# Mutational analysis of a minibinder against a ClbS/DfsB family protein

The target was a four-helix bundle protein of the ClbS/DfsB family. Its binding site spanned helices and adjoining loops, and presented aromatic side chains together with polar and charged ones.

Target sequence: MSSIPQNKDELINAITFVSGRLLDDYRSIPDELSRTIAIEGNVKGTAISVCDTLAYLIGWGKLVLKWYSLQSQGQSVDFPETGYKWNQLGLLAQSFQKDYQNWDYPSLQSEFTTTTQDILLLVVSLDNHALYGVCWYEKWTLGRMIQFNTSSPMKNVRTKVRRFKKINGIR

The starting design was a 78-residue minibinder: MSVKSLLDMFYYLYWFFQDAYNDDDDDDDDDAEEAFEDLNSAMNSLEDSLENGGDSLTDDDYEKYMKLLDRTEEVLDS

Folding the sequences together gives this model.
């Protein structure tokens, strides 16, 4: 079986599985460690906190929801985001961190959960043809774009978060 | 599809791919290493083409880059 979701059910399963495992990891990390700058950042040579990983995931998740919402309303989408080009994803990721810099750890976990739930509700509301039967952005289907912004970065973040836990003797 | 559109797709894919494989210095996954090298080479070639005044590809080059995107996506999520 391909690890890339190829239909609606596989997409739902991929997002549900990895987000659930990741939330378990976040719950095991004490709040007092959540802003410690100790995780390799998404921009080479930078370091970030556990809270910053949540901001990163929320940012990408909300972005795909925004893309869909605008397109479904007949409005143009400034991909990847207004003011950013595709070769500026490091700057975009840093803008997510800044957006959430004053949020506490429980609120970030709650927002990640809500964002993930909103994405799953969107996927459930669409049929397989809407998700995988037509191209949505260049060569990619909407389902693929959702997966790029959700389960893919969640898997990457989970690797970093689990390393942080190991280094700090958590679990 | 234009050179710029392909390059934009490669930038997007590359962002998540480099995140997945930068955390292991001694990763001996031959498929992942090959995909990473091919992805970098493709991005460099497309950047060179765009810089040298071309925003179009031959049909053969287009198919080559589209196959690379598909293969890289499969490695990324394995």
């Amino acid at each position: 079986m391909s690890s890339i979701p190829q239909n609606k059910d596989e997409l739902i399963n991929a997002i549900t599985f990895v987000s659930g495992r990741l939330l378990d990891d976040y719950r095991s990390i004490p709040d007092e460690l959540s802003r410690t700058i100790a995780i390799e950042g998404n921009v080479k040579g930078t370091a970030i906190s556990v809270c910053d990983t949540l901001a990163y995931l929320i940012g990408w998740g909300k972005l795909v929801l925004k893309w869909y919402s605008l397109q479904s309303q007949g409005q143009s989408v400034d991909f990847p985001e207004t003011g950013y080009k595709w070769n500026q994803l490091g700057l975009l990721a840093q803008s997510f961190q800044k957006d959430y810099q004053n949020w506490d750890y429980p609120s970030l976990q709650s927002e990640f959960t809500t964002t993930t739930q909103d994405i799953l509700l969107l996927v459930v509301s669409l049929d397989n043809h809407a998700l995988y039967g037509v191209c949505w952005y260049e060569k990619w289907t909407l389902g693929r774009m959702i997966q790029f912004n959700t389960s893919s970065p969640m898997k990457n973040v989970r690797t970093k978060v689990r390393r942080f836990k190991k280094i700090n003797g958590i679990r | 599809m234009s050179v710029k559109s392909l390059l934009d797709m490669f930038y997007y894919l590359y962002w998540f791919f480099q995140d997945a494989y930068n955390d292991d210095d001694d990763d001996d996954d031959d498929d992942a290493e090959e995909a990473f090298e091919d992805l970098n080479s493709a991005m460099n070639s497309l950047e060179d083409s765009l810089e040298n005044g071309g925003d179009s590809l031959t049909d053969d080059d287009y198919e080559k880059y589209m196959k690379l995107l598909d293969r890289t996506e499969e490695v990324l999520d394995s």

The binder met the site mainly through helices 1 and 3. Each trial mutated the best design so far, termed the parent, and was judged against it. All structures and outcomes were computed predictions, and none came from an assay.

## D77E

The D77E substitution was predicted to be roughly neutral with respect to affinity. Near the end of helix 3, D77 formed a salt bridge with target R144 and hydrogen bonds with target Q147 and S152. The longer glutamate kept these interactions but lost contact with target S3. The parent was retained.

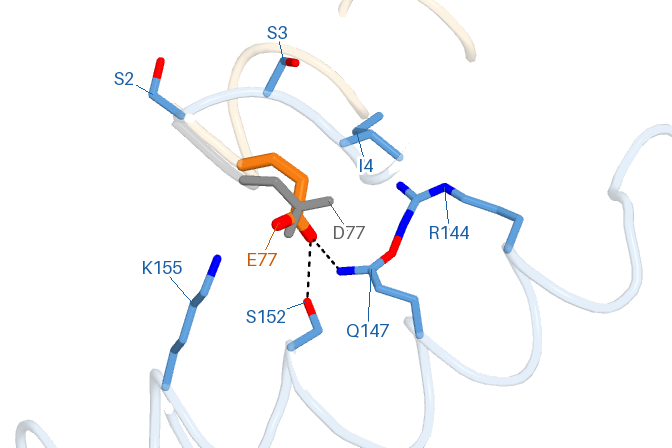
D77E beside target S3, I4, R144, Q147 and S152, with the old side chain in gray, the new one in orange and target residues in blue. Dashes in these pictures mark polar contacts in a single prediction; some don't hold up in repeat predictions, and the text doesn't count them.

## E74Y/D77S

E74Y/D77S, compared with the parent, was predicted to leave affinity about the same. In helix 3, Y74 lost the contact that E74 had made with target I4. S77 stayed against target S3 and I4 but gave up the bonds to R144, Q147 and S152, suggesting that these were dispensable here. Neither mutation was kept.

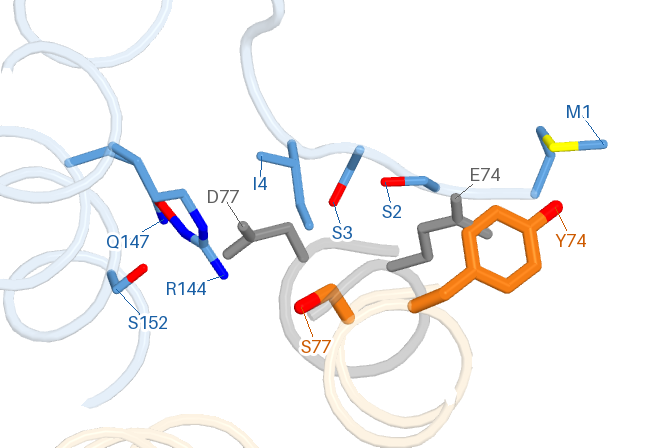
E74Y/D77S with target S3, I4, R144, Q147 and S152.

## S5K

In the S5K variant, predicted recognition of the target was improved over the parent. Early in helix 1, a hydrogen bond from serine to target E138 gave way to lysine packing against the same residue. Binder L13 also reached target W140, and binder D19 gained hydrogen bonds to target Y56 and N156. A positive charge near the glutamate may have helped, but no salt bridge appeared and the cause remained uncertain. S5K was carried forward.

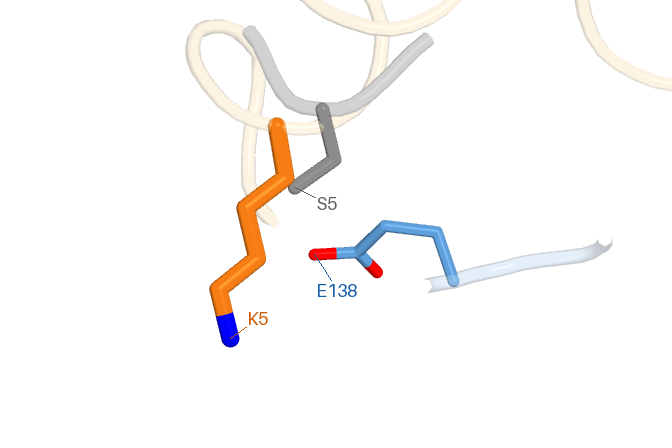
S5K beside target E138.

## Y11N/F16H

Carrying Y11N/F16H, the binder was expected to bind the target far less readily. In helix 1 of the parent, Y11 lay against target W86 and N87, and F16 against target W60, F148 and P153. The variant could not be placed reliably on the target. Loss of aromatic packing was a plausible cause, although this trial did not separate the mutations. Both were discarded.

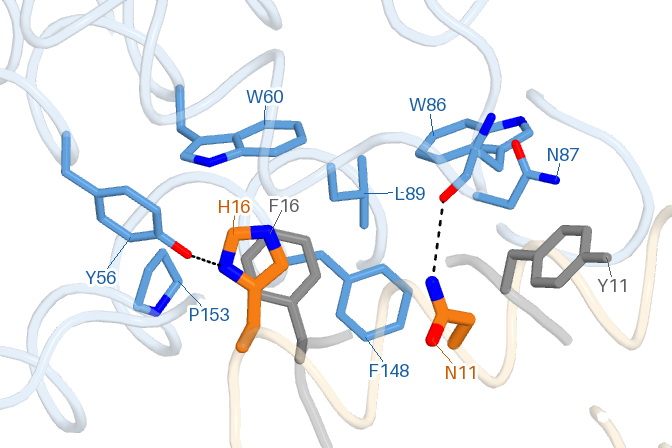
Y11N/F16H with target W60, W86, N87, F148 and P153.

## Y12Q/E73A

When Y12Q/E73A was introduced, the computed verdict for binding was severe impairment. Y12, in helix 1, had nestled among target W86, W140, M145 and F148 and hydrogen-bonded to N149. Glutamine bonded to target W140 but lost M145 and N149. In helix 3, alanine removed the salt bridges from E73 to target K139 and R144, along with its hydrogen bond to W140. Either set of losses could have mattered, and the parent stood.

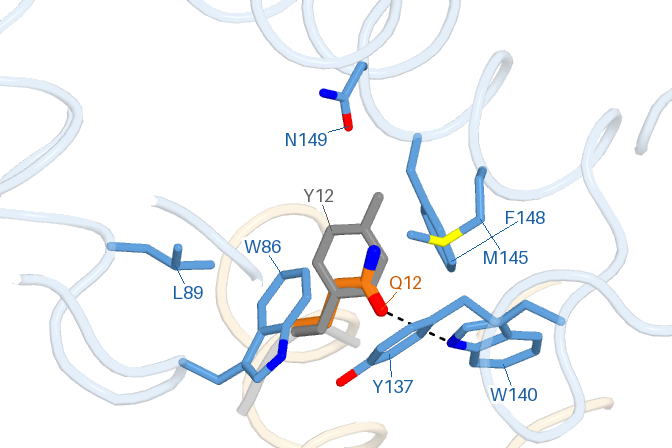
Y12Q among target W86, W140, M145, F148 and N149.

## K5F/L69F

The K5F/L69F substitutions greatly reduced predicted affinity. F5 still rested against target E138, but without a complementary charge. In helix 3, F69 contacted target W140 where leucine had contacted K139, and binder E73 lost its salt bridge to that lysine. The larger ring may have disturbed the arrangement around target K139, though its effect was not isolated. The pair was dropped.

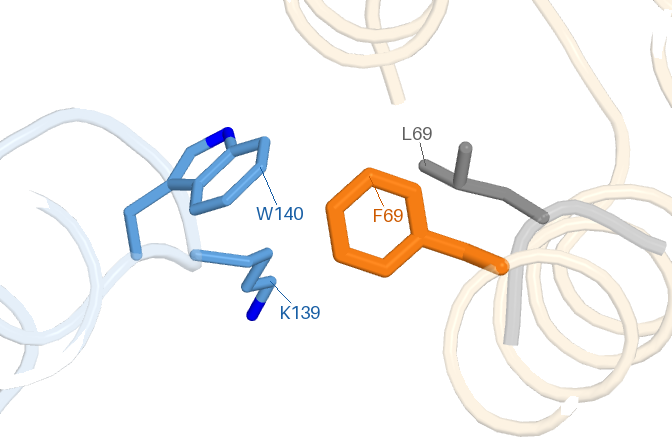
L69F beside target K139 and W140.

## F16N

F16N, compared with the parent, was predicted to reduce affinity sharply. A small polar amide replaced the ring that had met target W60, F148 and P153, and no dependable model of the complex emerged. This single mutation suggested that the hydrophobic patch needed a substantial nonpolar partner at binder position 16. F16 was retained.

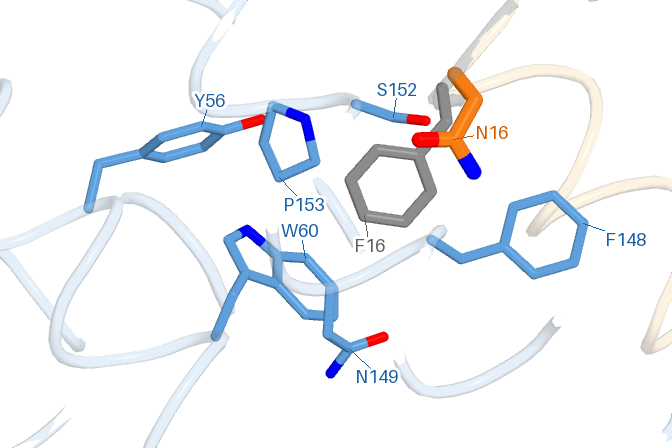
F16N with target Y56, W60, F148 and P153.

## D8N/D19Q

In the D8N/D19Q variant, modelled recognition of the target was better than in the parent. Both positions lay in helix 1, where N8 kept the contact with target W86. Q19 gave up a salt bridge to target K160 and contacts with N156. It retained hydrogen bonds to target N42 and Y56, and added both packing against N42 and a bond to its backbone.

The longer amide may have fitted this loop better, or removing a charge beside target W86 may have lowered the cost of excluding water. Neither mutation could be credited alone, and both joined S5K in the parent.

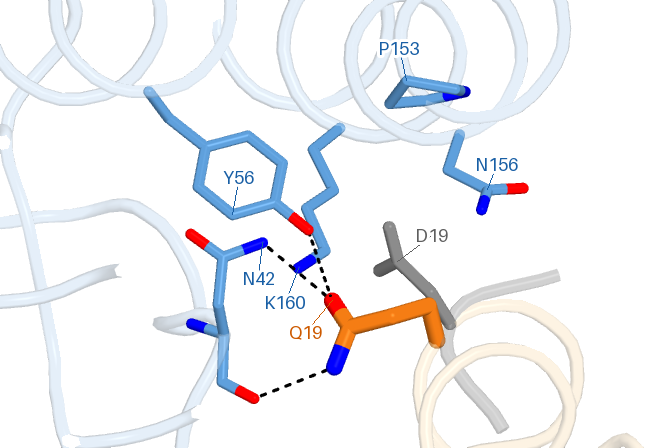
D19Q with target N42, Y56, N156 and K160.

## K5S

With the K5S reversion, the binder was expected to bind about as before. Serine recovered its hydrogen bond to target E138, and binder W15 regained one to target Y56. The earlier advantage of lysine was therefore not evident after D8N/D19Q, for reasons the contacts did not settle. K5 stayed.

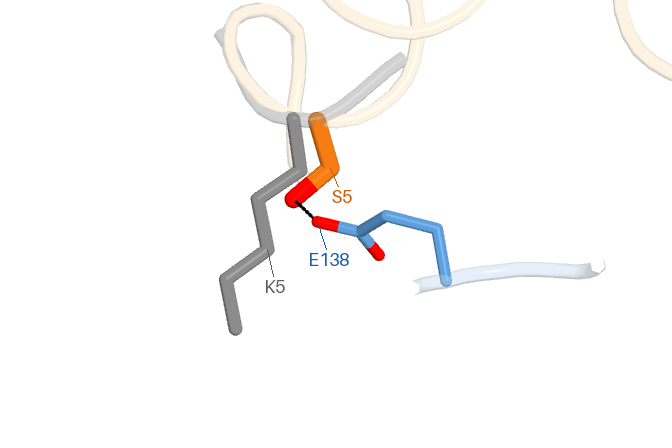
K5S beside target E138.

## E73W

On introduction of E73W, the predicted result was impaired binding. Tryptophan lay against target I4, R144 and F148, replacing the glutamate's salt bridges to K139 and R144 and its hydrogen bond to W140. Binder D77 also lost its bridge to target R144. The new packing apparently could not make up for removing an acid between basic residues, and the mutation was rejected.

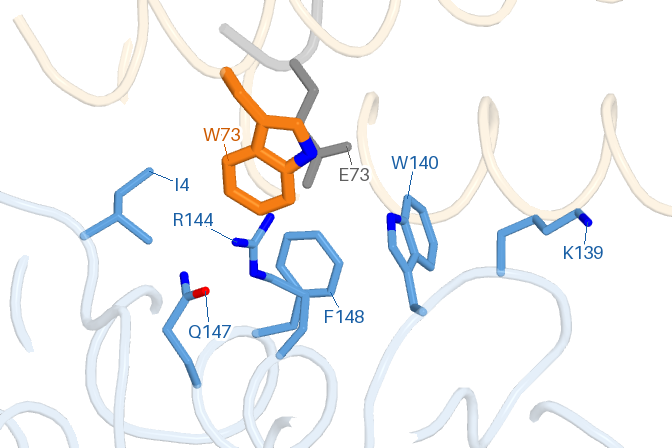
E73W with target I4, K139, W140, R144 and F148.

## Y11L/L69F

The Y11L/L69F substitutions caused a large fall in predicted affinity. L11 still contacted target W86 and N87. F69 again met target W140 instead of K139, and binder M66, D70 and E73 all lost their interactions with that lysine. Both variants containing L69F had thus fared very poorly, which cast suspicion on it, although each carried another mutation. The parent was unchanged.

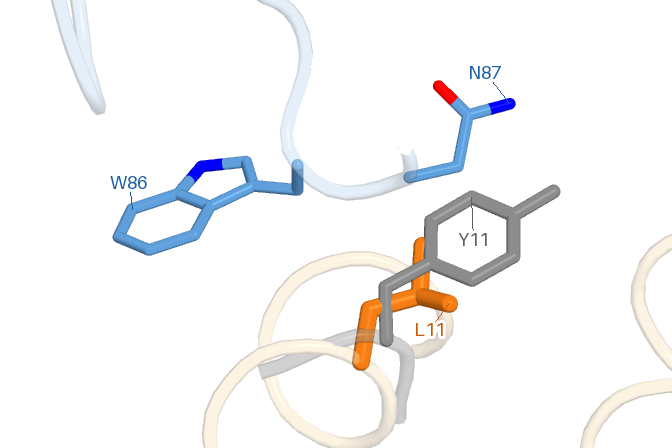
Y11L beside target W86 and N87.

## Y11F/Q19S

Y11F/Q19S, relative to the parent, was predicted to reduce affinity. Phenylalanine preserved the packing against target W86 and N87, whereas serine only grazed target N42, Y56 and N156 and made none of the glutamine's hydrogen bonds. Insufficient reach at position 19 was the likelier explanation, though a role for the tyrosine hydroxyl could not be excluded. Neither mutation was adopted.

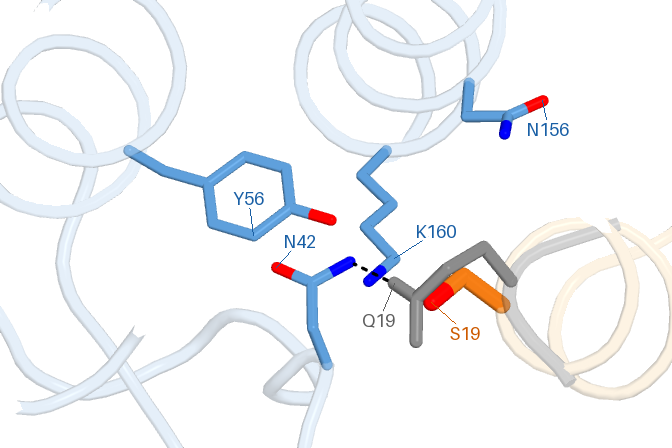
Q19S with target N42, Y56, N156 and K160.

## E73F

In the E73F variant, computed recognition of the target was poorer than in the parent. The ring contacted target W140, R144 and F148, but the glutamate's polar bonds vanished, as did the salt bridge from binder D70 to target K139. Together with E73W, this suggested that negative charge served the position better than aromatic surface. E73 was kept.

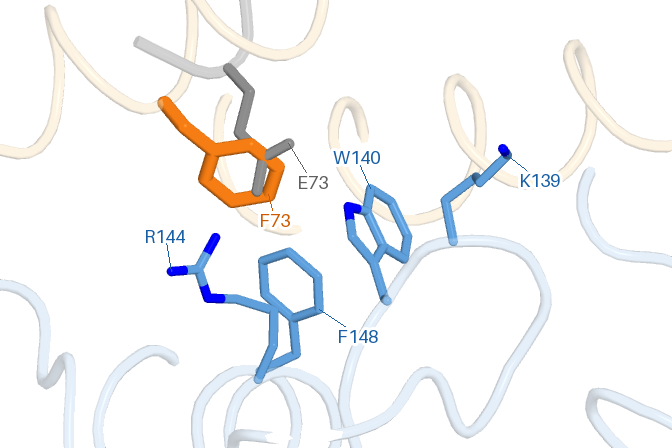
E73F with target K139, W140, R144 and F148.

## F16V

Bearing F16V, the binder was predicted to bind much less readily. F16 lay against target F148 in this parent, and with valine the binding geometry became uncertain. Hydrophobicity alone seemed insufficient: valine is shorter, lacks a ring and is less favorable in helices. The mutation was discarded.

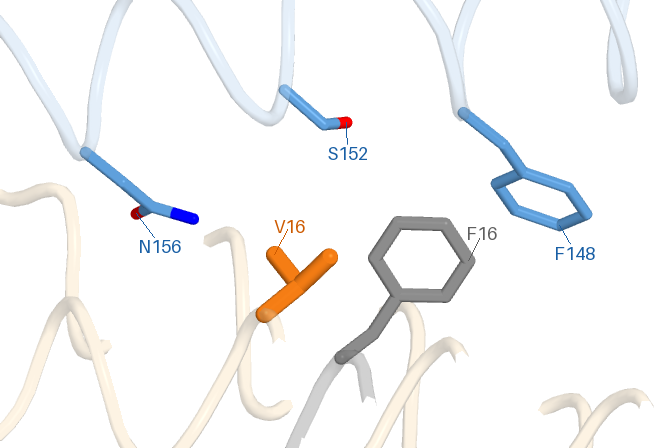
F16V with target F148, S152 and N156.

## N22D/D77L

When N22D/D77L was introduced, the modelled verdict for binding was impairment. In the loop after helix 1, N22 had only brushed target E40, whereas D22 formed a salt bridge with target K44. L77 contacted target I4 and R144 but lost the bridge to R144 and the backbone hydrogen bond to S3. Since E74Y/D77S had tolerated losing that bridge, the contacts gave no clear explanation. The parent was retained.

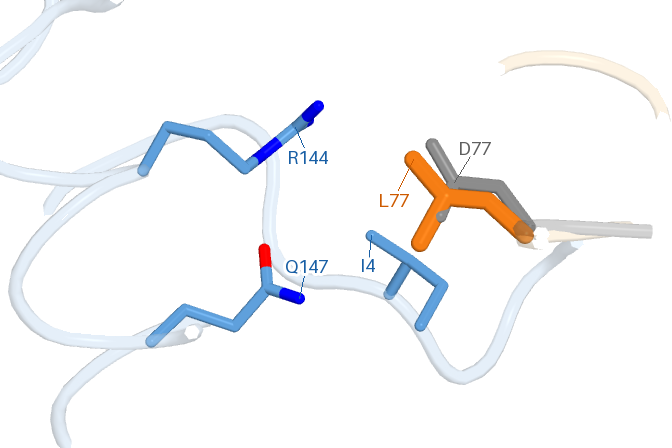
D77L with target I4, R144 and Q147.

## A20K

The A20K substitution enhanced predicted affinity. At this helix 1 position, alanine and lysine alike made only marginal contact with target N156, so the contacts did not explain the gain. Lysine might have offset some of the negative charge of the binder's nearby aspartate-rich stretch, but this was conjecture. A20K was carried forward.

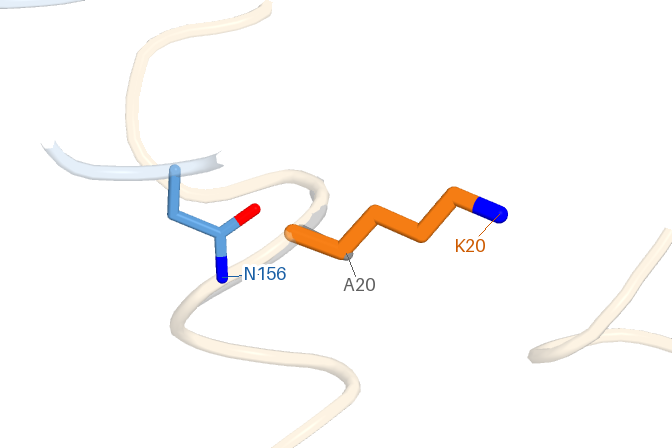
A20K beside target N156.

## D70N

D70N, compared with the new parent, was predicted to broadly preserve affinity. The salt bridge from this helix 3 position to target K139 became a hydrogen bond. A neutral polar partner apparently sufficed while binder E73 still paired with the lysine. D70 remained in the parent.

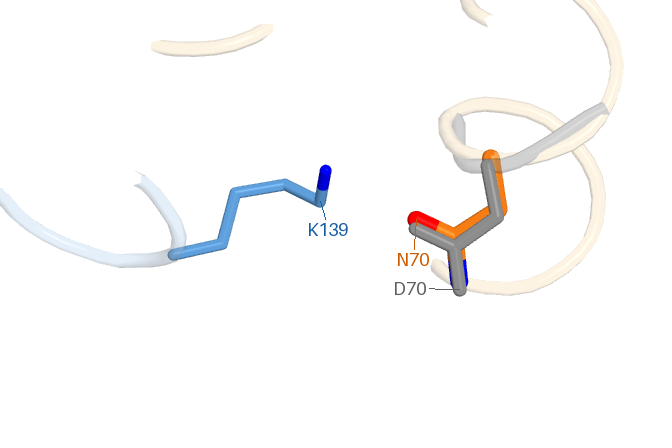
D70N beside target K139.

## N22G

In the N22G variant, predicted recognition was about equal to that of the parent. In this parent, N22 hydrogen-bonded to target E40 and the backbone of G41. Glycine lost both bonds, but the backbone of binder D23 gained one to target E40, perhaps in compensation. The mutation was not adopted.

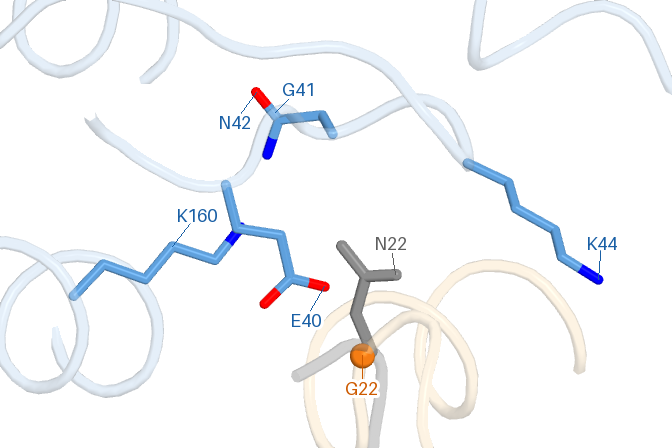
N22G with target E40, G41, N42 and K44.

## The final design

The best design carried S5K/D8N/D19Q/A20K, all in helix 1. It was predicted to bind far better than the starting design, and its interface was modelled with confidence.

Final sequence: MSVKKLLNMFYYLYWFFQQKYNDDDDDDDDDAEEAFEDLNSAMNSLEDSLENGGDSLTDDDYEKYMKLLDRTEEVLDS

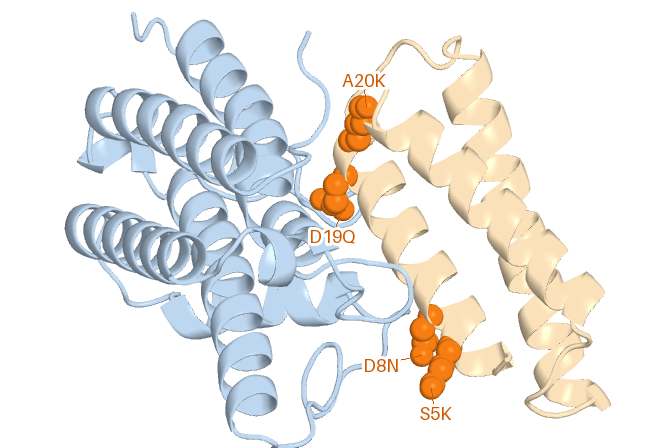
The final complex, with the target in pale blue, the binder in pale orange and side chains that differ from the start as orange spheres.

## What the target wanted from a binder

The predictions favored an aromatic face on binder helix 1. The clearest case was F16 against target F148, where both asparagine and valine were very costly. Binder Y12 among target W86, W140 and F148, and an aromatic residue at binder position 11, were supported only by paired mutations. Binder W15 lay among target Y56, W60 and L89 but was never varied.

Around this face, the predictions favored the neutral amides N8 and Q19 as a pair, with Q19 long enough to bond to target N42 and Y56. They also favored lysine at binder position 20, without an evident interface role. Lysine at position 5 helped initially, but serine later did about as well.

On helix 3, the preferred arrangement was an acidic E73 bridging target K139 and R144, probably assisted by binder L69 against that lysine. Binder positions 22, 70, 74 and 77 each tolerated some change without benefit. The predictions argued against shrinking F16 or making E73 aromatic and, less certainly, against enlarging L69 or shortening Q19. They also disfavored N22D/D77L, despite its new salt bridge.